Researcher: The target is an Asgard group cyclophilin TM1367-like domain-containing protein: MCDTVSKLEVFPVSFTFEGFGEVEGEFYRIKAPHSTEKIWYALPIGGRCKTYENAEIFFLTDIQVKSEHPTFDVEPGDIAYWPMSKAICLFWEKIKPYSEVNIIGKITKNIELLPKVRNLARVVLSKRED

The starting minibinder is: QNHLTFKQLADVLVFKLMEKYGDGFTTEQIWELFKEEYAEAAKDQPPVSEEELRKQFDKSMKKLLQ

Predicted structure:
Amino acid sequence: MCDTVSKLEVFPVSFTFEGFGEVEGEFYRIKAPHSTEKIWYALPIGGRCKTYENAEIFFLTDIQVKSEHPTFDVEPGDIAYWPMSKAICLFWEKIKPYSEVNIIGKITKNIELLPKVRNLARVVLSKRED
Amino acid sequence: QNHLTFKQLADVLVFKLMEKYGDGFTTEQIWELFKEEYAEAAKDQPPVSEEELRKQFDKSMKKLLQ
Repeated sequence: MCDTVSKLEVFPVSFTFEGFGEVEGEFYRIKAPHSTEKIWYALPIGGRCKTYENAEIFFLTDIQVKSEHPTFDVEPGDIAYWPMSKAICLFWEKIKPYSEVNIIGKITKNIELLPKVRNLARVVLSKRED
Repeated sequence: QNHLTFKQLADVLVFKLMEKYGDGFTTEQIWELFKEEYAEAAKDQPPVSEEELRKQFDKSMKKLLQ
């Protein structure tokens, strides 16, 4: 029962920032069904990241998904997909993003690492087991 | 509502080029690619002089690499 519901609706993930550590998160299908599914089935995804205004870090991907419940209204701890740049974004402060994003999930562990990550650091987004 | 300012577009393009080519290209080679990418990305916007574009490119590169 529990496993069936969890596997269908919640996608546990990990962001490994080389030299800085691992940040855990979850994607939630109900927030953005197409974005979450497209990204999940493409994992692992690697890239290099860029910080913005001491509030956000993002990395570019090859994932193509259209706007899905697009919004400028992000909160600390949000994970989002940015259709304009095909980027995955993590927020640790409230900020207006460059353009509207699809909110896809939340950071669940080690958010305090994000402000320490430097530009062009390597990141890998992976499925998280257990 | 999905419009990037001149500064924001330059920052994103510099990051994109440096992420892809930074290990193997000089700053001047990145600049030549940046001009091509900017021209395509901003083709429907008012033109910006090459001098103004270079100034912004230099600022965006410095910000990225600091």

Modeller: All structures and binding effects discussed here are predicted rather than measured.

Researcher: Is the binder predicted to be weaker or stronger with Leu4Pro + Gln8Leu + Leu65Ile?

Modeller: Weaker, so the starting design remains the reference, the best so far and the base for new edits. Its Leu4 rests against target Met84 and Tyr98, Gln8 against Tyr98, and Leu65 grazes target Leu120. The variant cannot be placed reliably, and no edit can be singled out.

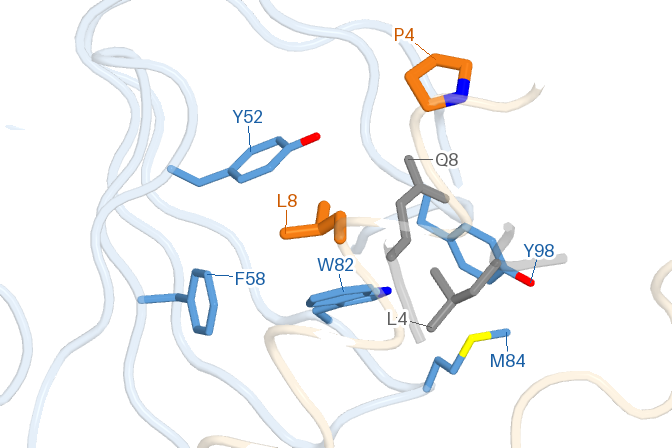
Binder edits Gln8Leu and Leu4Pro, with old side chains gray and new ones orange, near target Met84 and Tyr98 in blue. These views use one predicted model apiece and draw its polar contacts as dashes; the discussion ignores those that don't recur across predictions.

Researcher: Does Val12Ile reduce the predicted affinity?

Modeller: No, it raises it greatly, and this becomes the reference. In the binder's first helix, Val12 touches only target Tyr98. Isoleucine keeps that contact and reaches target Phe58 and Trp82, so its extra carbon probably fills space among these aromatic rings.

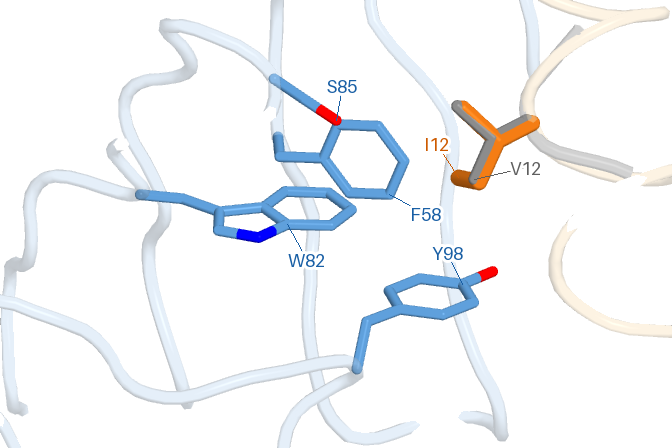
Binder edit Val12Ile with target Phe58, Trp82 and Tyr98.

Researcher: Is modelled binding worse or better with His3Thr + Phe15Val + Leu64Gln?

Modeller: Much worse, with no dependable binding position. Binder Phe15 lies across target strand residues Arg48, Cys49, Lys50, Phe58, Leu60 and Leu120, while binder Leu64, in the third helix, meets Lys50, Asn119 and Leu120. Shrinking one and making the other polar plausibly strips away nonpolar packing.

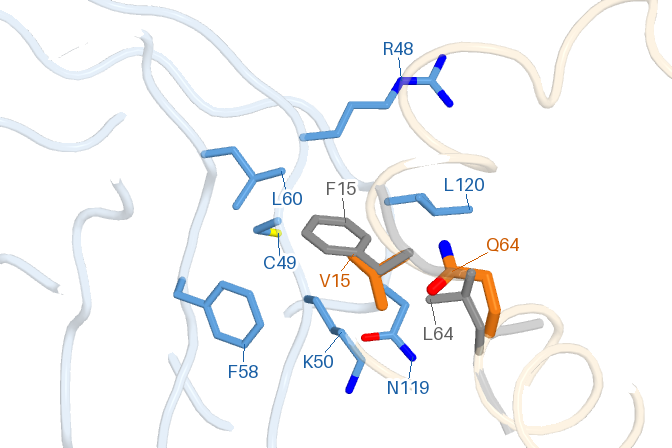
Binder edits Phe15Val and Leu64Gln, overlaid on the reference pose, with target Lys50, Phe58 and Leu120.

Researcher: What is your verdict on Lys16Glu + Glu19Asp + Leu64Ile: help, hindrance or neither?

Modeller: A large predicted hindrance. Binder Lys16 lies against target Leu60, and binder Glu19 against target Arg48. Charge reversal, a shorter acid or reshaping position 64 could each matter, but the variant's placement is too uncertain to tell.

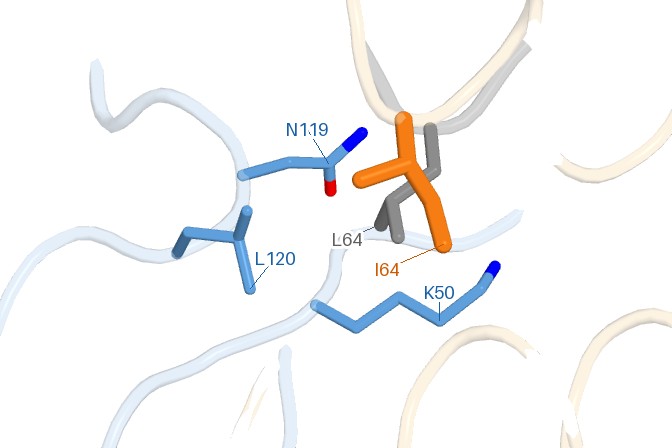
Binder edit Leu64Ile, overlaid on the reference pose, with target Lys50, Asn119 and Leu120.

Researcher: Before I order Leu9His + Ile12Leu + Lys16Ile, does it hurt binding?

Modeller: No, it is predicted to help, and becomes the reference. Binder Leu12 keeps target Phe58 and Trp82 but loses Tyr98, binder Ile16 only brushes Leu60, and position 9 has no lasting contact before or after. These contacts don't explain the gain.

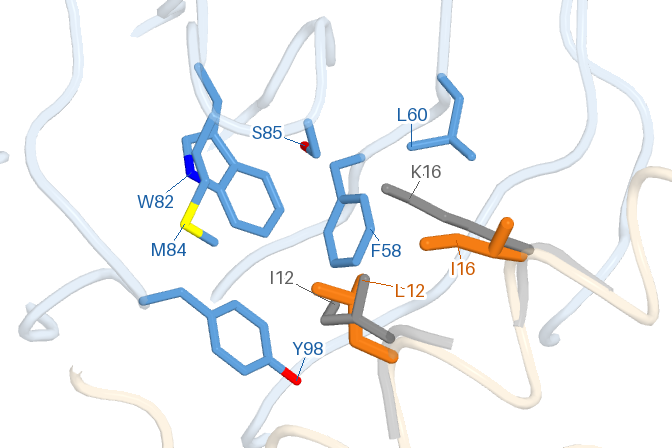
Binder edits Ile12Leu and Lys16Ile with target Phe58, Leu60, Trp82 and Tyr98.

Researcher: Weaker or stronger with Asp11Glu?

Modeller: Neither, by prediction, so the reference stands. Both acids merely skim target Lys50 and Tyr98, and the extra length adds no firm contact.

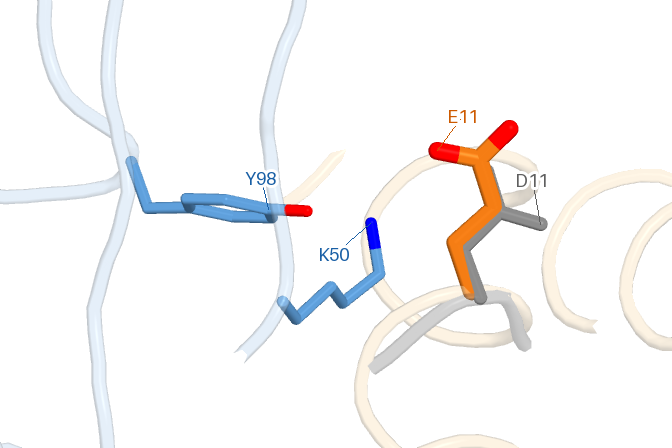
Binder edit Asp11Glu with target Lys50 and Tyr98.

Researcher: Does Lys20Asn reduce affinity?

Modeller: Yes, computed affinity falls sharply, and no convincing complex emerges. Binder Lys20 has no stable target contact in this reference, so the contacts offer no explanation.

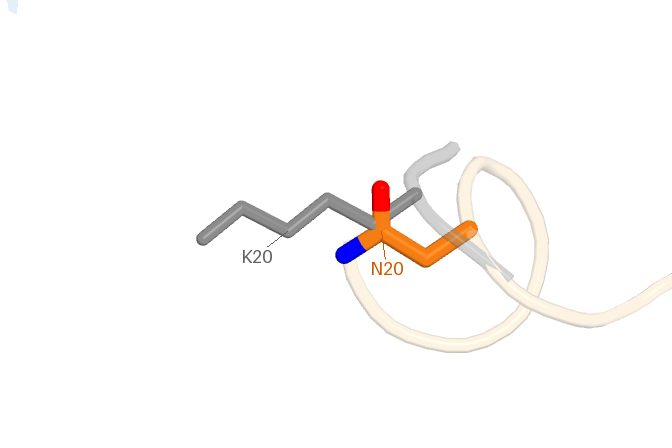
Binder edit Lys20Asn, with no target residue close enough to draw.

Researcher: Is binding worse or better with Thr27Arg + Pro46Gly + Leu64Ile?

Modeller: Far worse in the prediction, with the placement unresolved. Of these binder residues, only Leu64 steadily engages the target, touching Asn119 and Leu120 and making a backbone hydrogen bond to Asn119. Isoleucine branches nearer the backbone and might disturb this, though the other edits could affect the fold.

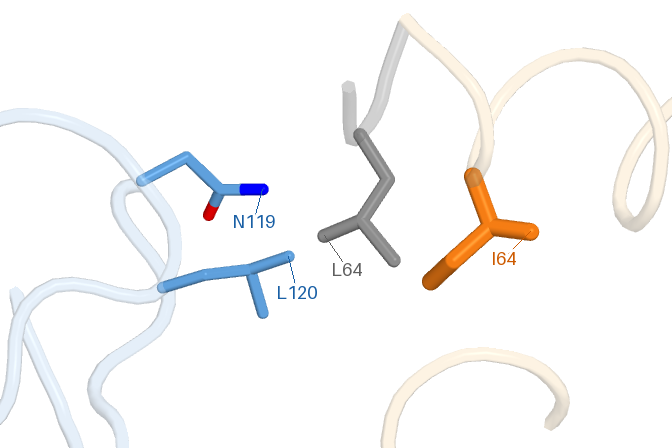
Binder edit Leu64Ile with target Asn119 and Leu120.

Researcher: Is Leu4Phe + Lys20Asn + Leu64Ile a help, a hindrance or neither?

Modeller: A major hindrance to modelled binding, leaving no trustworthy pose. Binder Leu4 normally meets target Met84 and Tyr98, but Lys20Asn alone already harms this reference, so phenylalanine cannot be judged here.

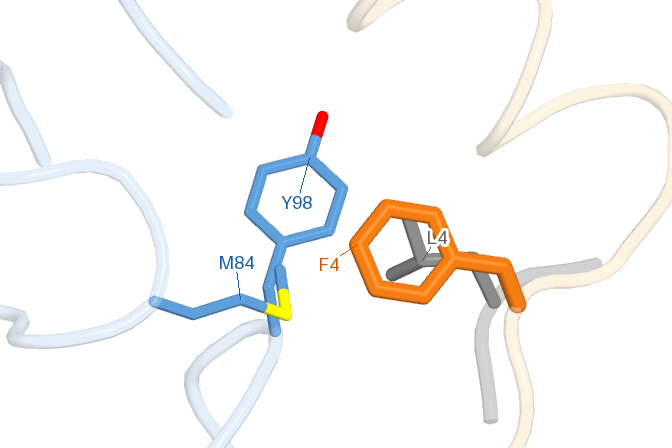
Binder edit Leu4Phe, overlaid on the reference pose, with target Met84 and Tyr98.

Researcher: Before Leu12Ile + Glu36Lys + Leu64Ile goes on the order sheet, does it hurt?

Modeller: Yes, predicted binding suffers badly, and the new contacts are uncertain. Binder Leu12 sits against target Phe58 and Trp82, where isoleucine has already worked. Suspicion falls on the recurring Leu64Ile, although the charge reversal in the binder's second helix isn't excluded.

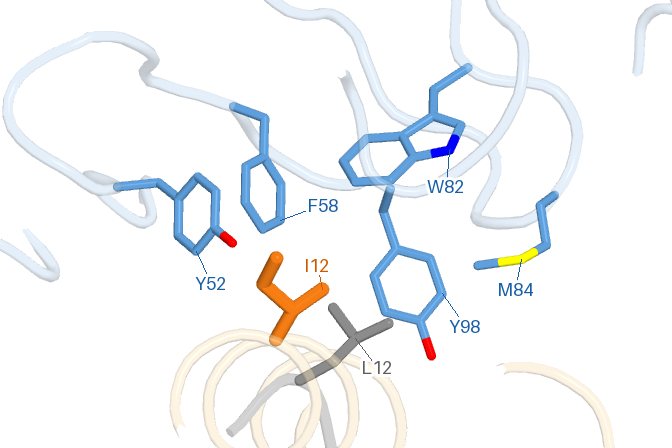
Binder edit Leu12Ile with target Phe58, Trp82 and Tyr98.

Researcher: Weaker or stronger with Leu4Ile + Phe15Ser + Leu65Phe?

Modeller: Much weaker, as modelled, with no settled position. Small, polar serine cannot cover target Phe58, Leu60 and Leu120 as binder Phe15 does. That is the likeliest cause, though it isn't isolated.

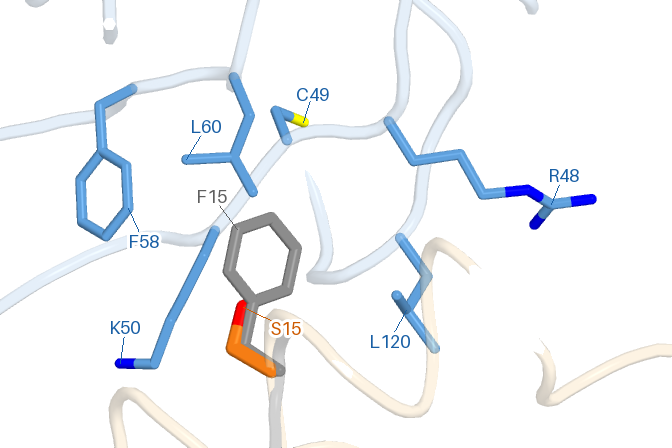
Binder edit Phe15Ser, overlaid on the reference pose, with target Phe58, Leu60 and Leu120.

Researcher: Does Leu4Phe + Phe6Leu + Leu12Ile reduce affinity?

Modeller: No, predicted affinity rises, making this the reference. The binder shifts: position 12 trades target Phe58 and Trp82 for Tyr52 and Tyr98, while position 4 keeps Tyr98 and leaves Met84. Binder Gln8 leaves Tyr98 and switches its hydrogen bond from target Tyr52 to Glu53. Binder His9 now touches and hydrogen-bonds to Tyr98, and binder Phe15 loses Arg48. Position 6 still has no steady contact. The gain may come from the whole rearrangement.

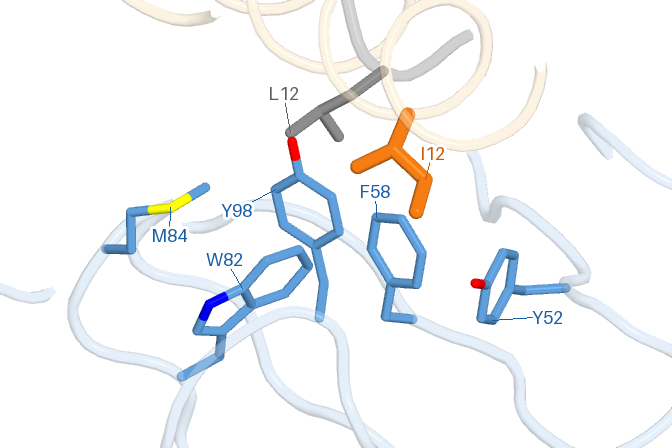
Binder edit Leu12Ile with target Tyr52, Phe58, Trp82 and Tyr98.

Researcher: Is binding worse or better with Phe4Leu + Ile12Leu + Leu13Ile?

Modeller: Predicted to be far worse. The binder shifts again, returning Leu12 to target Phe58 and Trp82. Binder positions 9 and 13 lose Tyr98, and Gln8 loses its bond to Glu53. Gains elsewhere, including a salt bridge from binder Lys7 to Glu53, apparently don't compensate.

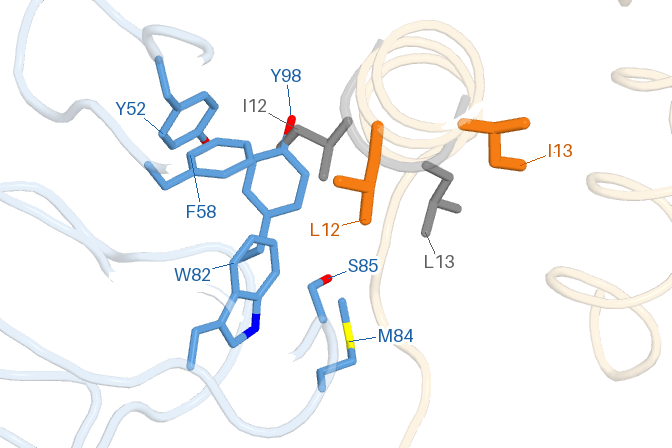
Binder edits Ile12Leu and Leu13Ile with target Phe58, Trp82 and Tyr98.

Researcher: Your verdict on Lys20Asn + Thr26Ser + Leu64Ile: help, hindrance or neither?

Modeller: Neither, really, in the prediction, so the reference stays. Binder Lys20 now rests on target Leu60 and Ser85, whereas asparagine only grazes Leu60. Binder position 64 loosens on Leu120, while Ile12 gains Phe58. The cost of Lys20Asn, and perhaps Leu64Ile, seems to depend on the surrounding design.

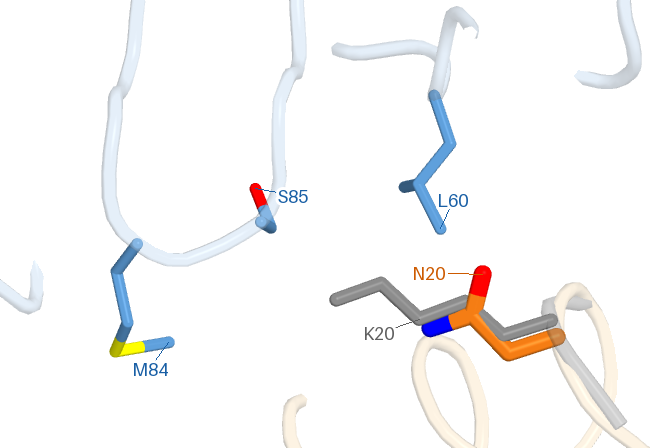
Binder edit Lys20Asn with target Leu60, Met84 and Ser85.

Researcher: Before I order Gln8Ile + Phe15Tyr + Leu64Asn, does it hurt?

Modeller: Yes, binding is expected to suffer greatly, and no clear pose remains. Isoleucine's side chain cannot replace binder Gln8's hydrogen bond to target Glu53. The other edits put polar groups where the binder meets target Leu120, which may also cost.

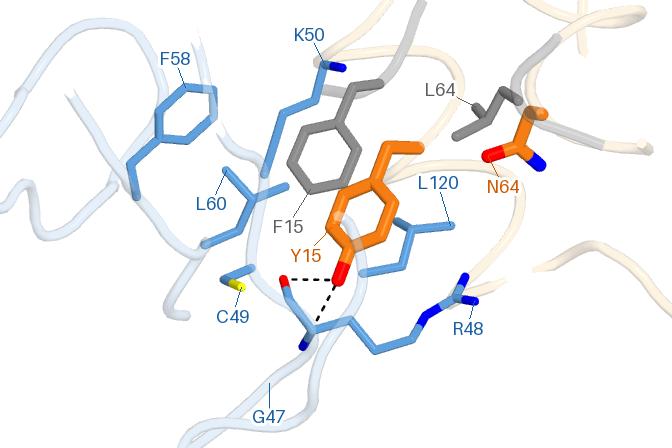
Binder edits Phe15Tyr and Leu64Asn with target Phe58, Leu60 and Leu120.

Researcher: Weaker or stronger with Gln8Asn + Ile12Leu + Phe15Leu?

Modeller: Far weaker by prediction, without a reliable placement. Asparagine may be too short to reach target Glu53, and leucine at binder position 15 lacks the broad ring that covers target Phe58 and Leu60. Reshaping position 12 could contribute too.

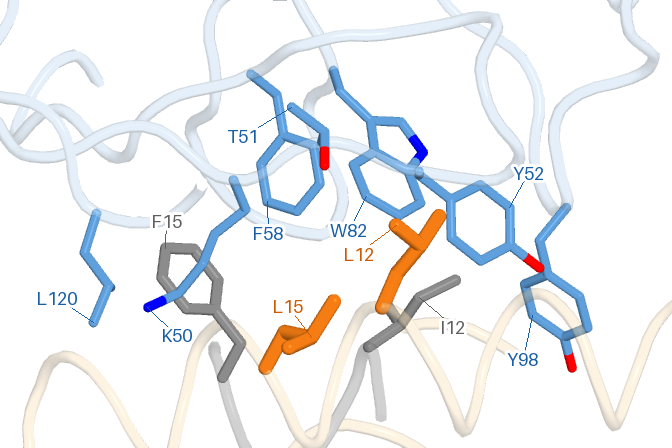
Binder edits Phe15Leu and Ile12Leu with target Tyr52, Phe58, Tyr98 and Leu120.

Researcher: Does His9Glu + Ile12Leu + Ile16Val reduce affinity?

Modeller: Yes, computed affinity drops steeply. Binder position 9 loses target Tyr98, and the smaller Val16 keeps target Leu60 but loses Trp82 and Ser85. The pose shifts, with binder Leu12 again on Phe58 and Trp82, suggesting that this side chain's shape helps set how the helix sits.

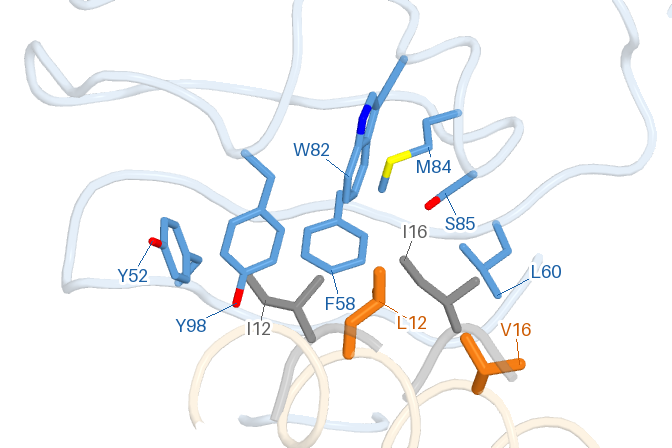
Binder edits Ile12Leu and Ile16Val with target Phe58, Leu60, Trp82 and Ser85.

Researcher: Is binding worse or better with Phe4Tyr + Ile16Leu + Glu19Tyr?

Modeller: Much worse, as predicted. Binder Tyr4 adds contacts with target Tyr52 and Pro97 and hydrogen bonds to the backbone of Lys96 and Tyr98. Binder Leu16 keeps the same partners, and Tyr19 settles on target Leu60. However, binder Phe15 and Leu64 both lose Leu120, and Lys20 loses Leu60, which may outweigh those additions.

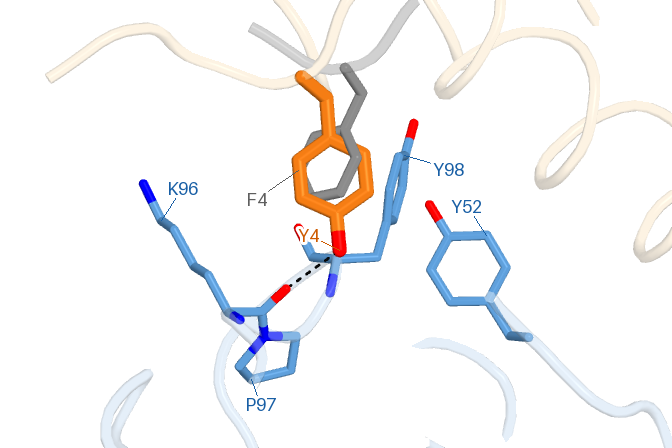
Binder edit Phe4Tyr with target Tyr52, Lys96, Pro97 and Tyr98.

Researcher: Which design is best overall?

Modeller: The one carrying Leu4Phe + Phe6Leu + Leu9His + Val12Ile + Lys16Ile, predicted to bind far better than the start, with a confidently modelled interface: QNHFTLKQHADILVFILMEKYGDGFTTEQIWELFKEEYAEAAKDQPPVSEEELRKQFDKSMKKLLQ

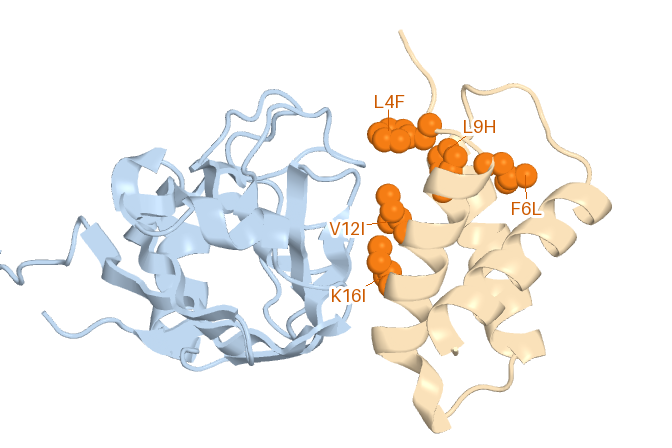
The final complex, with the target pale blue, the binder pale orange and side chains that differ from the start as orange spheres.

Researcher: What does this target want from a binder?

Modeller: The predictions favor a largely nonpolar face on the first helix. Binder Phe15 supplies a ring against target Lys50, Phe58, Leu60 and Leu120, with binder Leu64 also covering Leu120. Branched, nonpolar Ile12 meets target Tyr52 and Tyr98, and Ile16 meets target Leu60, Trp82 and Ser85, flanked by binder Lys20. Binder Phe4, Leu13 and Ala41 gather around Tyr98. Polar side chains suit binder positions 8 and 9, where glutamine hydrogen-bonds to Glu53 and histidine to Tyr98.

The predictions argue against replacing binder Phe15, returning to Leu12 in this pose, or gaining loop contacts at the expense of target Leu120, though these lessons come from combined edits. Changing binder Lys20 or Leu64 is risky, and is best judged afresh whenever the pose shifts.